Testing mutations in a minibinder against a bacterial Ig-like domain

The target, an Ig-like domain-containing protein from Gammaproteobacteria: MDARKSLFATLAIAACFATGAVYAGPAVTVTFKHVGSADSDEAKYIITNSNETSTNMNASPKPDTTVDAGARDSYRVQSNISPDMNYASVRYTIGSKTCAFSTTYSNTIGAGGVKVPKWNKSATPSGGATCTATITSTNFSTHEWAVQFTMK
The starting binder, a 72-residue minibinder: LSRIQEIANFLQTFYDNNKDELKSGSKSKSAATAYEKASSIVKEKGDSGSDEAADELIDVLKQFIRELREEQ

Predicted structure:
Amino acid sequence: MDARKSLFATLAIAACFATGAVYAGPAVTVTFKHVGSADSDEAKYIITNSNETSTNMNASPKPDTTVDAGARDSYRVQSNISPDMNYASVRYTIGSKTCAFSTTYSNTIGAGGVKVPKWNKSATPSGGATCTATITSTNFSTHEWAVQFTMK
Amino acid sequence: LSRIQEIANFLQTFYDNNKDELKSGSKSKSAATAYEKASSIVKEKGDSGSDEAADELIDVLKQFIRELREEQ
Repeated sequence: MDARKSLFATLAIAACFATGAVYAGPAVTVTFKHVGSADSDEAKYIITNSNETSTNMNASPKPDTTVDAGARDSYRVQSNISPDMNYASVRYTIGSKTCAFSTTYSNTIGAGGVKVPKWNKSATPSGGATCTATITSTNFSTHEWAVQFTMK
Repeated sequence: LSRIQEIANFLQTFYDNNKDELKSGSKSKSAATAYEKASSIVKEKGDSGSDEAADELIDVLKQFIRELREEQ
């Protein structure tokens, strides 16, 4: 099997790819942790809206559809919309409990005419859920960041 | 999903991330104005592959974010 012989196709794709890659912003590494007790139902990753659909499309690896109590899942999300923007929007259920999580990056002009990077996060509980979101790291050179979402 | 639709999804996610700040009077008004303008671009040009329309939407969002931060 000699798929490696296609390196010339890679060069042609790189020319087309340059058009698309110019819009990529910094990636976010998402970690979801199911912090429920050992006898809790599994968490289910669900998609309910366009933001969550896009996040799934932009994720690598794709989020696991289920996460057992005490377990976690991790995935990298990168949109190709602007070097100055990225986002992730994900949703989990444990039985009737729901957590809607999100995180954003923007890099826009601040006072003095210099771009100012900002990272933000949100966790919205319903159905008796406890949801947390924490930015666990930022890279000041690349602006890539990591976020931890927890649910019980 | 087109680049314009992806930018619209960013705007919605940004609203969710910043909803407490957006509840202030002047920030809420600025956010509503930007959202209406962004929605108009998406409705008119959302199915096109046009990078020009996407860049127009990015400019609207950048102005909105700048105004939200009170740095203009």

The binder lays its first and third helices across one face of the target. That face includes a helical stretch (Ser50 to Asn58), strand residues around Met85 to Ser89, Ser102 to Gly110 and Val116 to Ser122, and loop residues such as Tyr23, Ile81 and Asp84. It is largely polar, with greasy spots at Ile81, Met85 and Tyr87 and positive charge at Lys115, Lys118 and Lys121. Every structure and outcome below is computed; none has been measured.

Step 1. What does N17I + K62L do to the starting design? On helix 1, binder Asn17 hydrogen-bonds to target Ser102, Thr104 and Lys121. On helix 3, Lys62 forms a salt bridge with target Asp84, close to the like-charged Lys115.

Prediction: the pair is expected to enhance affinity and becomes the current lead. Ile17 gives up the hydrogen bonds but lies against Ser102 to Thr104 and Asn120 to Ser122; Leu62 meets Met85 and Thr108. Greasy contact may outweigh the lost polar bonds, though the two mutations can't be separated.

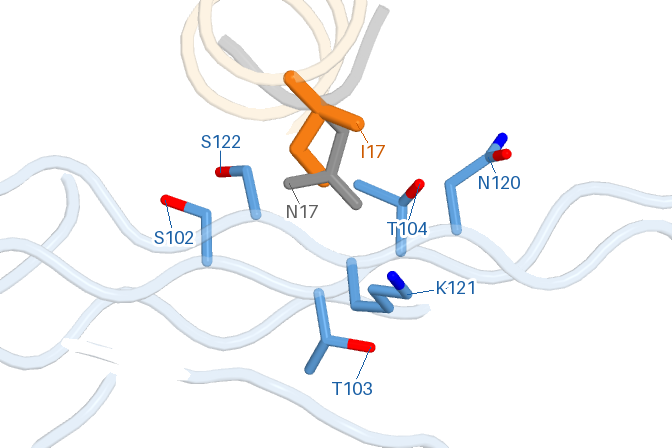
N17I, with the old side chain in gray, the new one in orange and target residues Ser102, Thr103, Thr104, Asn120, Lys121 and Ser122 in blue. These views use one predicted model apiece and draw its polar contacts as dashes; only those that persist from model to model count as bonds in the text.

Step 2. Can charge work better on helix 3, through D51R + L62K? In the current lead, Asp51 hydrogen-bonds to target Tyr23, and Leu62 rests on Met85 and Thr108.

Prediction: computed binding goes down, so the lead stays. Arg51 has only slight contact with Tyr23. Lys62 regains its salt bridge with Asp84, but nearby Lys115 probably offsets some of that gain. Either mutation could be responsible.

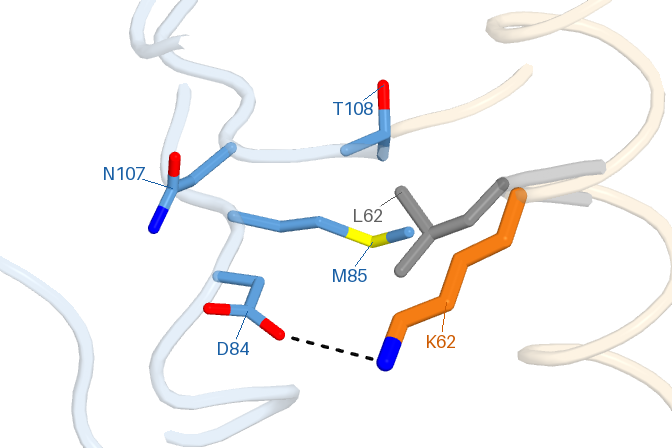
L62K, shown with target residues Asp84, Met85, Asn107 and Thr108.

Step 3. Does position 6 need its negative charge, or will E6Q do? Glu6, on helix 1, hydrogen-bonds to target Ser54, Asn58 and Tyr87 and touches Ile81.

Prediction: E6Q ranks better and is carried forward. Gln6 keeps the bond to Asn58 and the contact with Ile81, adds Met57, and bonds to Tyr87 through its own backbone. A neutral side chain may simply be easier to bury here than a charged one.

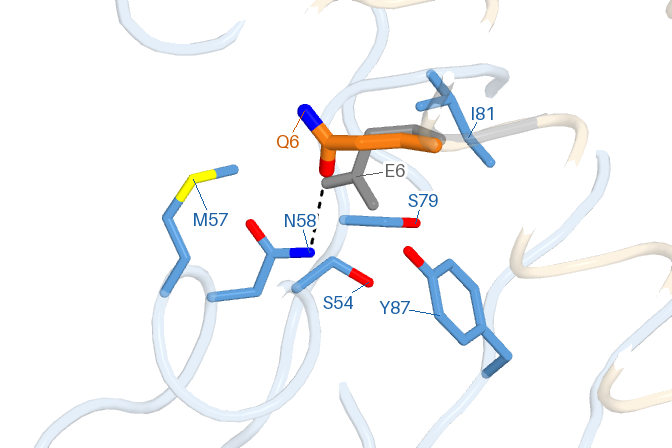
E6Q, shown with target residues Ser54, Met57, Asn58, Ser79, Ile81 and Tyr87.

Step 4. What follows from T13N + R69Q? Thr13, mid-helix 1, hydrogen-bonds to target Asn51 and Ser89 and lies against Tyr87 and Thr104. Arg69, near the end of helix 3, only grazes Lys118.

Prediction: the double mutant is far inferior by the score, and the lead is unchanged. Asn13 bonds to Ser102 and the backbone of Ala88 but loses Asn51, Ser89 and Tyr87. Gln69 lightly meets Lys118 and Asn120. The contacts don't show how the two mutations share the drop.

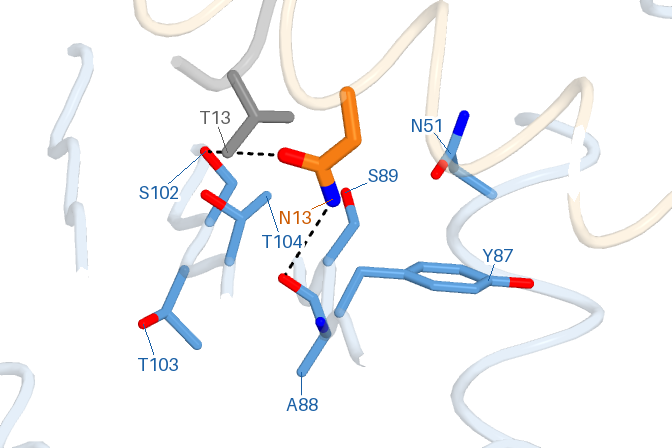
T13N, shown with target residues Asn51, Tyr87, Ala88, Ser89, Ser102, Thr103 and Thr104.

Step 5. Would a long, charged side chain serve at position 17, as I17K? Ile17 covers target residues Ser102 to Thr104 and Asn120 to Ser122.

Prediction: I17K is expected to reduce affinity sharply, and it is dropped. Lys17 keeps only faint contact with Ser102 and Ser122, and Asn9 loses its bonds to Ser50. A positive charge probably suits this patch badly, since target Lys121 is part of it.

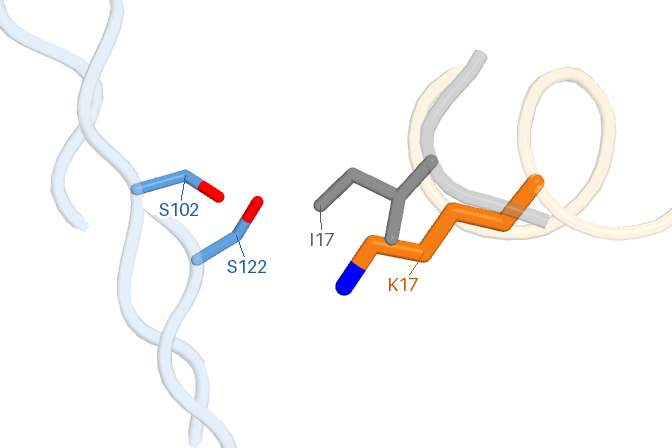
I17K, with the old binder laid onto the new pose and target residues Ser102 and Ser122 shown.

Step 6. Is an aromatic ring needed at position 14, or can F14M replace it? Phe14, on helix 1, makes only light contact with target Thr104.

Prediction: F14M is predicted to bind more weakly, so Phe14 stays. Met14 actually sits more firmly on Thr104, so its own contacts don't explain the result. Its neighbors may: Thr13 loses Tyr87 and Ser89, and Ile17 loses Ser102.

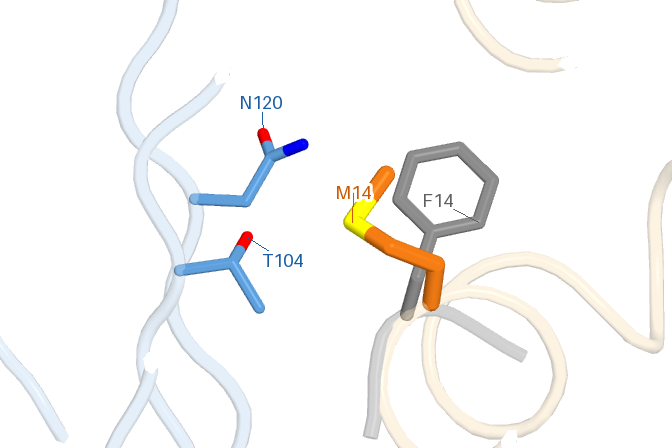
F14M, shown with target residues Thr104 and Asn120.

Step 7. How does helix 1 take R3I + N9H? Arg3 touches target Tyr23 and Ile81 and hydrogen-bonds to the backbone of Ile81. Asn9 bonds to Ser50 and Ser54 and lies against Asn51 and Tyr87.

Prediction: this pair ranks much worse and goes no further. Ile3 keeps Ile81 but loses Tyr23 and the hydrogen bond, which a greasy side chain cannot make. His9 retains most of Asn9's contacts. The blame still can't be assigned to one mutation.

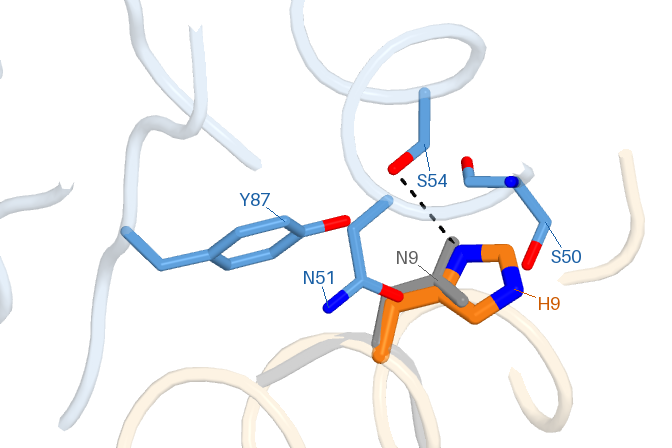
N9H, shown with target residues Ser50, Asn51, Ser54 and Tyr87.

Step 8. Could position 13 be greasy instead, as T13L? Thr13 still bonds to target Asn51 and Ser89 and touches Tyr87 and Thr104.

Prediction: computed binding falls, and threonine remains. Leu13 touches Tyr87, Ser102 and Thr104 but makes no hydrogen bonds. A bulky, wholly greasy side chain may be a poor match for a patch with so many polar groups.

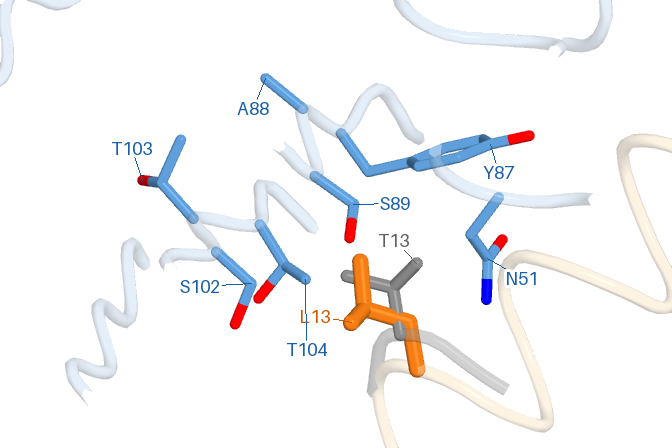
T13L, shown with target residues Asn51, Tyr87, Ala88, Ser89, Ser102, Thr103 and Thr104.

Step 9. What if a shorter acid arrives beside a reshaped greasy neighbor, as Q6D + I7L? Gln6 bonds to target Asn58 and touches Met57 and Ile81. Ile7 also lies on Ile81.

Prediction: the score hardly moves, and the lead is kept. Asp6 bonds to Asn58 and Tyr87, while Leu7 holds the same Ile81 contact. Contacts are mostly exchanged rather than lost, which may explain the tie. It also leaves open how much a charge at position 6 really costs.

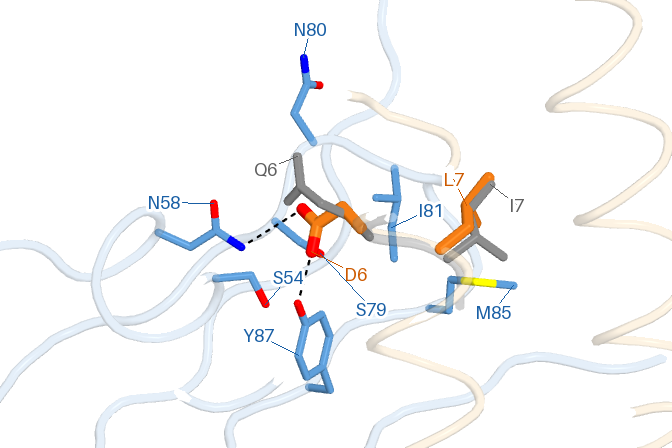
Q6D + I7L, shown with target residues Ser54, Asn58, Ser79, Asn80, Ile81, Met85 and Tyr87.

Step 10. Can the interface absorb R3K + F10I + I58Q? Arg3 holds target Tyr23 and Ile81. Phe10 lies across Met85, Asn86, Tyr87 and Thr104, and Ile58, on helix 3, meets Ser82 and Met85.

Prediction: the triple mutant is far inferior by the score and is set aside. The model no longer places the binder with confidence, so there are no new contacts to interpret. Losing the broad aromatic ring of Phe10 may matter, but three mutations arrive together.

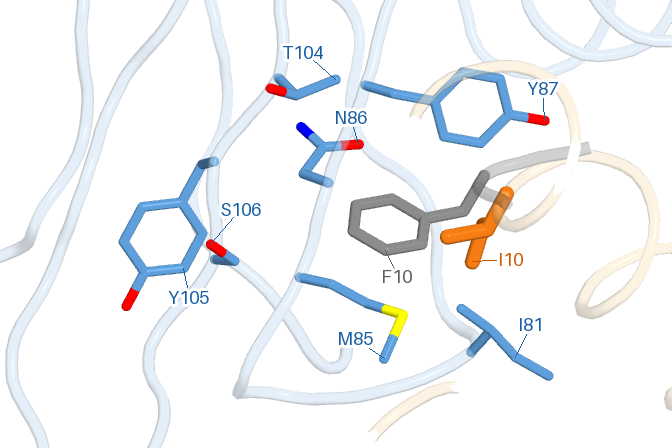
F10I, shown with target residues Ile81, Met85, Asn86, Tyr87, Thr104, Tyr105 and Ser106.

Step 11. What does F14Y + I58V + R69Q bring? Phe14 lightly meets target Thr104, Ile58 sits on Ser82 and Met85, and Arg69 skims Lys118.

Prediction: the trio is predicted to bind more tightly and becomes the current lead. Tyr14 lightly reaches Asn120 as well, Val58 keeps both of its contacts, and Gln69 bonds to Thr108 while resting on Lys118. Removing a positive charge beside Lys118 may help, but no single mutation can claim the gain.

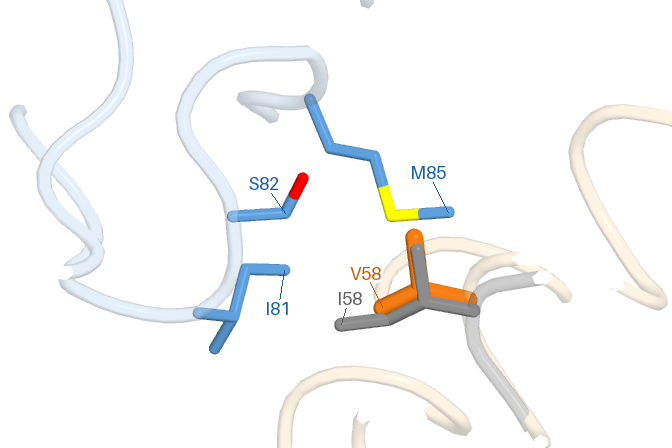
I58V, shown with target residues Ile81, Ser82 and Met85.

Step 12. Are Asn9's hydrogen bonds essential, given N9I + S30K? Asn9 bonds to target Ser50 and Ser54. Ser30, on helix 2, has no steady contact with the target.

Prediction: the double mutant ranks about level, so the lead stands. Ile9 loses those bonds but still covers Ser50, Asn51, Ser54 and Tyr87, and Lys30 touches nothing steadily. Greasy contact may make up for the missing bonds.

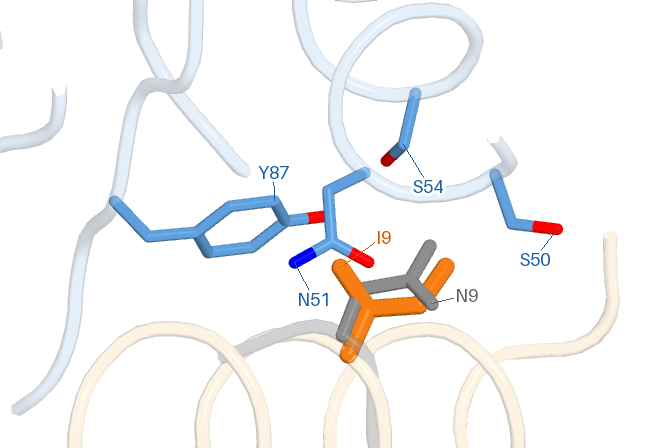
N9I, shown with target residues Ser50, Asn51, Ser54 and Tyr87.

Step 13. How does the current lead respond to R3Q + Y14W + V58P? Arg3 reaches target Tyr23 and Ile81, Tyr14 grazes Thr104 and Asn120, and Val58 meets Ser82 and Met85.

Prediction: the trio is expected to reduce affinity and is not kept. Gln3 bonds to the backbone of Asn80 but loses Tyr23 and Ile81, perhaps because it is shorter. Trp14 still touches only lightly, and Pro58 keeps Val58's contacts. The three effects remain entangled.

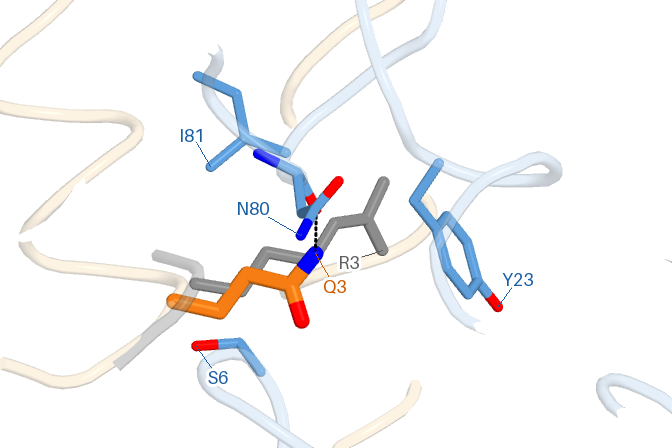
R3Q, shown with target residues Ser6, Tyr23, Asn80 and Ile81.

Step 14. Does it matter if position 12 becomes acidic, as Q12D? Gln12, on helix 1, touches only target Asn51.

Prediction: Q12D is neither superior nor inferior by the score, and the lead keeps Gln12. Asp12 has a fainter contact with Asn51, and Thr13 loses its bonds to Asn51 and Ser89. With so little contact at position 12 to begin with, little may be at stake there.

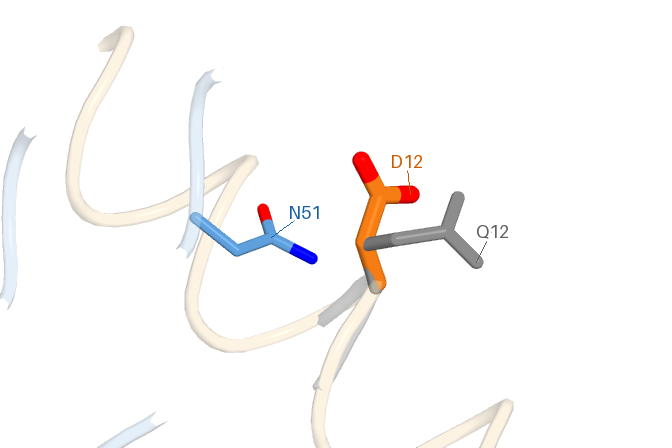
Q12D, shown with target residue Asn51.

Step 15. What does T13N do by itself in the current lead? Thr13 bonds to target Asn51 and Ser89 and lies on Tyr87 and Thr104.

Prediction: T13N ranks worse, and Thr13 stays. Asn13 bonds to Asn51, Ser102 and the backbone of Ala88, and still touches Tyr87 and Thr104. The contacts look ample, so they don't explain the drop.

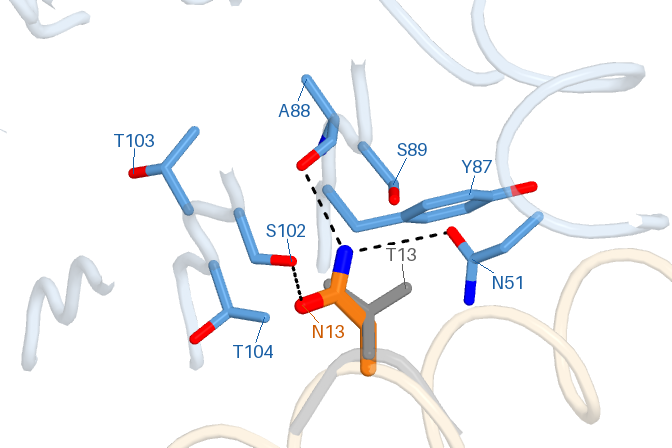
T13N in the current lead, shown with target residues Asn51, Tyr87, Ala88, Ser89, Ser102, Thr103 and Thr104.

Step 16. And Q12F + N18S + L62M? Gln12 touches target Asn51, Asn18 grazes Asn120, and Leu62 meets Asp84, Met85 and Thr108.

Prediction: computed binding drops steeply, and the lead is retained. Phe12 and Ser18 have no steady contact with the target, while Met62 keeps all of Leu62's. A greasy ring with no target surface to cover may be a liability, but the mutations aren't separated.

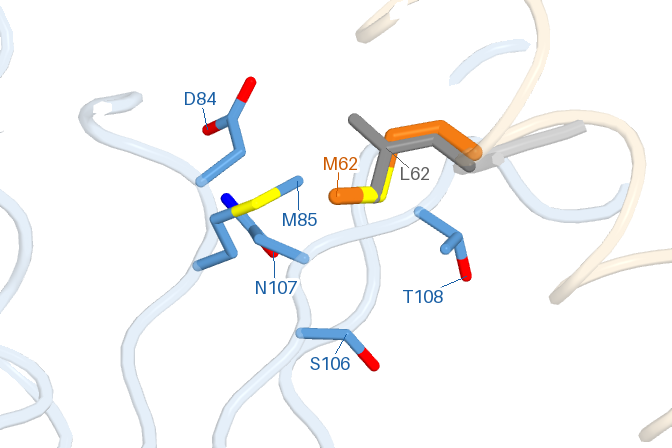
L62M, shown with target residues Asp84, Met85, Ser106, Asn107 and Thr108.

The best design overall is therefore the lead from step 11, carrying N17I, K62L, E6Q, F14Y, I58V and R69Q. It is predicted to bind far more tightly than the starting design.
The best design: LSRIQQIANFLQTYYDINKDELKSGSKSKSAATAYEKASSIVKEKGDSGSDEAADELVDVLLQFIRELQEEQ

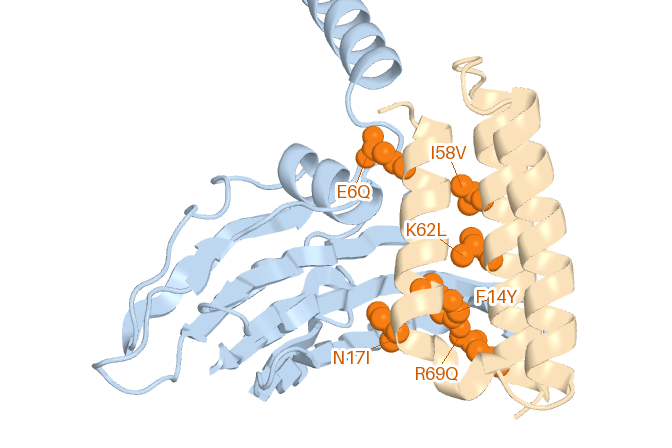
The whole final complex, with the target in pale blue, the binder in pale orange and the side chains that differ from the start as orange spheres.

What does this target want from a binder? The predictions favor a greasy, compact side chain at position 17, against Ser102 to Thr104 and Lys121; lysine there is the clearest thing to avoid. Position 13 favors threonine over both asparagine and leucine, for reasons the contacts leave unclear. Position 6 favors glutamine over glutamate, though aspartate ties when paired with I7L. Position 14 favors phenylalanine over methionine, and tyrosine sits well there in the best design.

Other lessons are less certain because mutations came together. Leucine at 62, valine at 58 and glutamine at 69 all belong to winning combinations. Arg3 and Phe10 are best left alone, since every set that replaces them loses. Positions 9 and 12 look more forgiving: N9I, alongside S30K, and Q12D both leave the score about level. Even there, histidine at 9 and phenylalanine at 12 appear only in sets that rank far worse.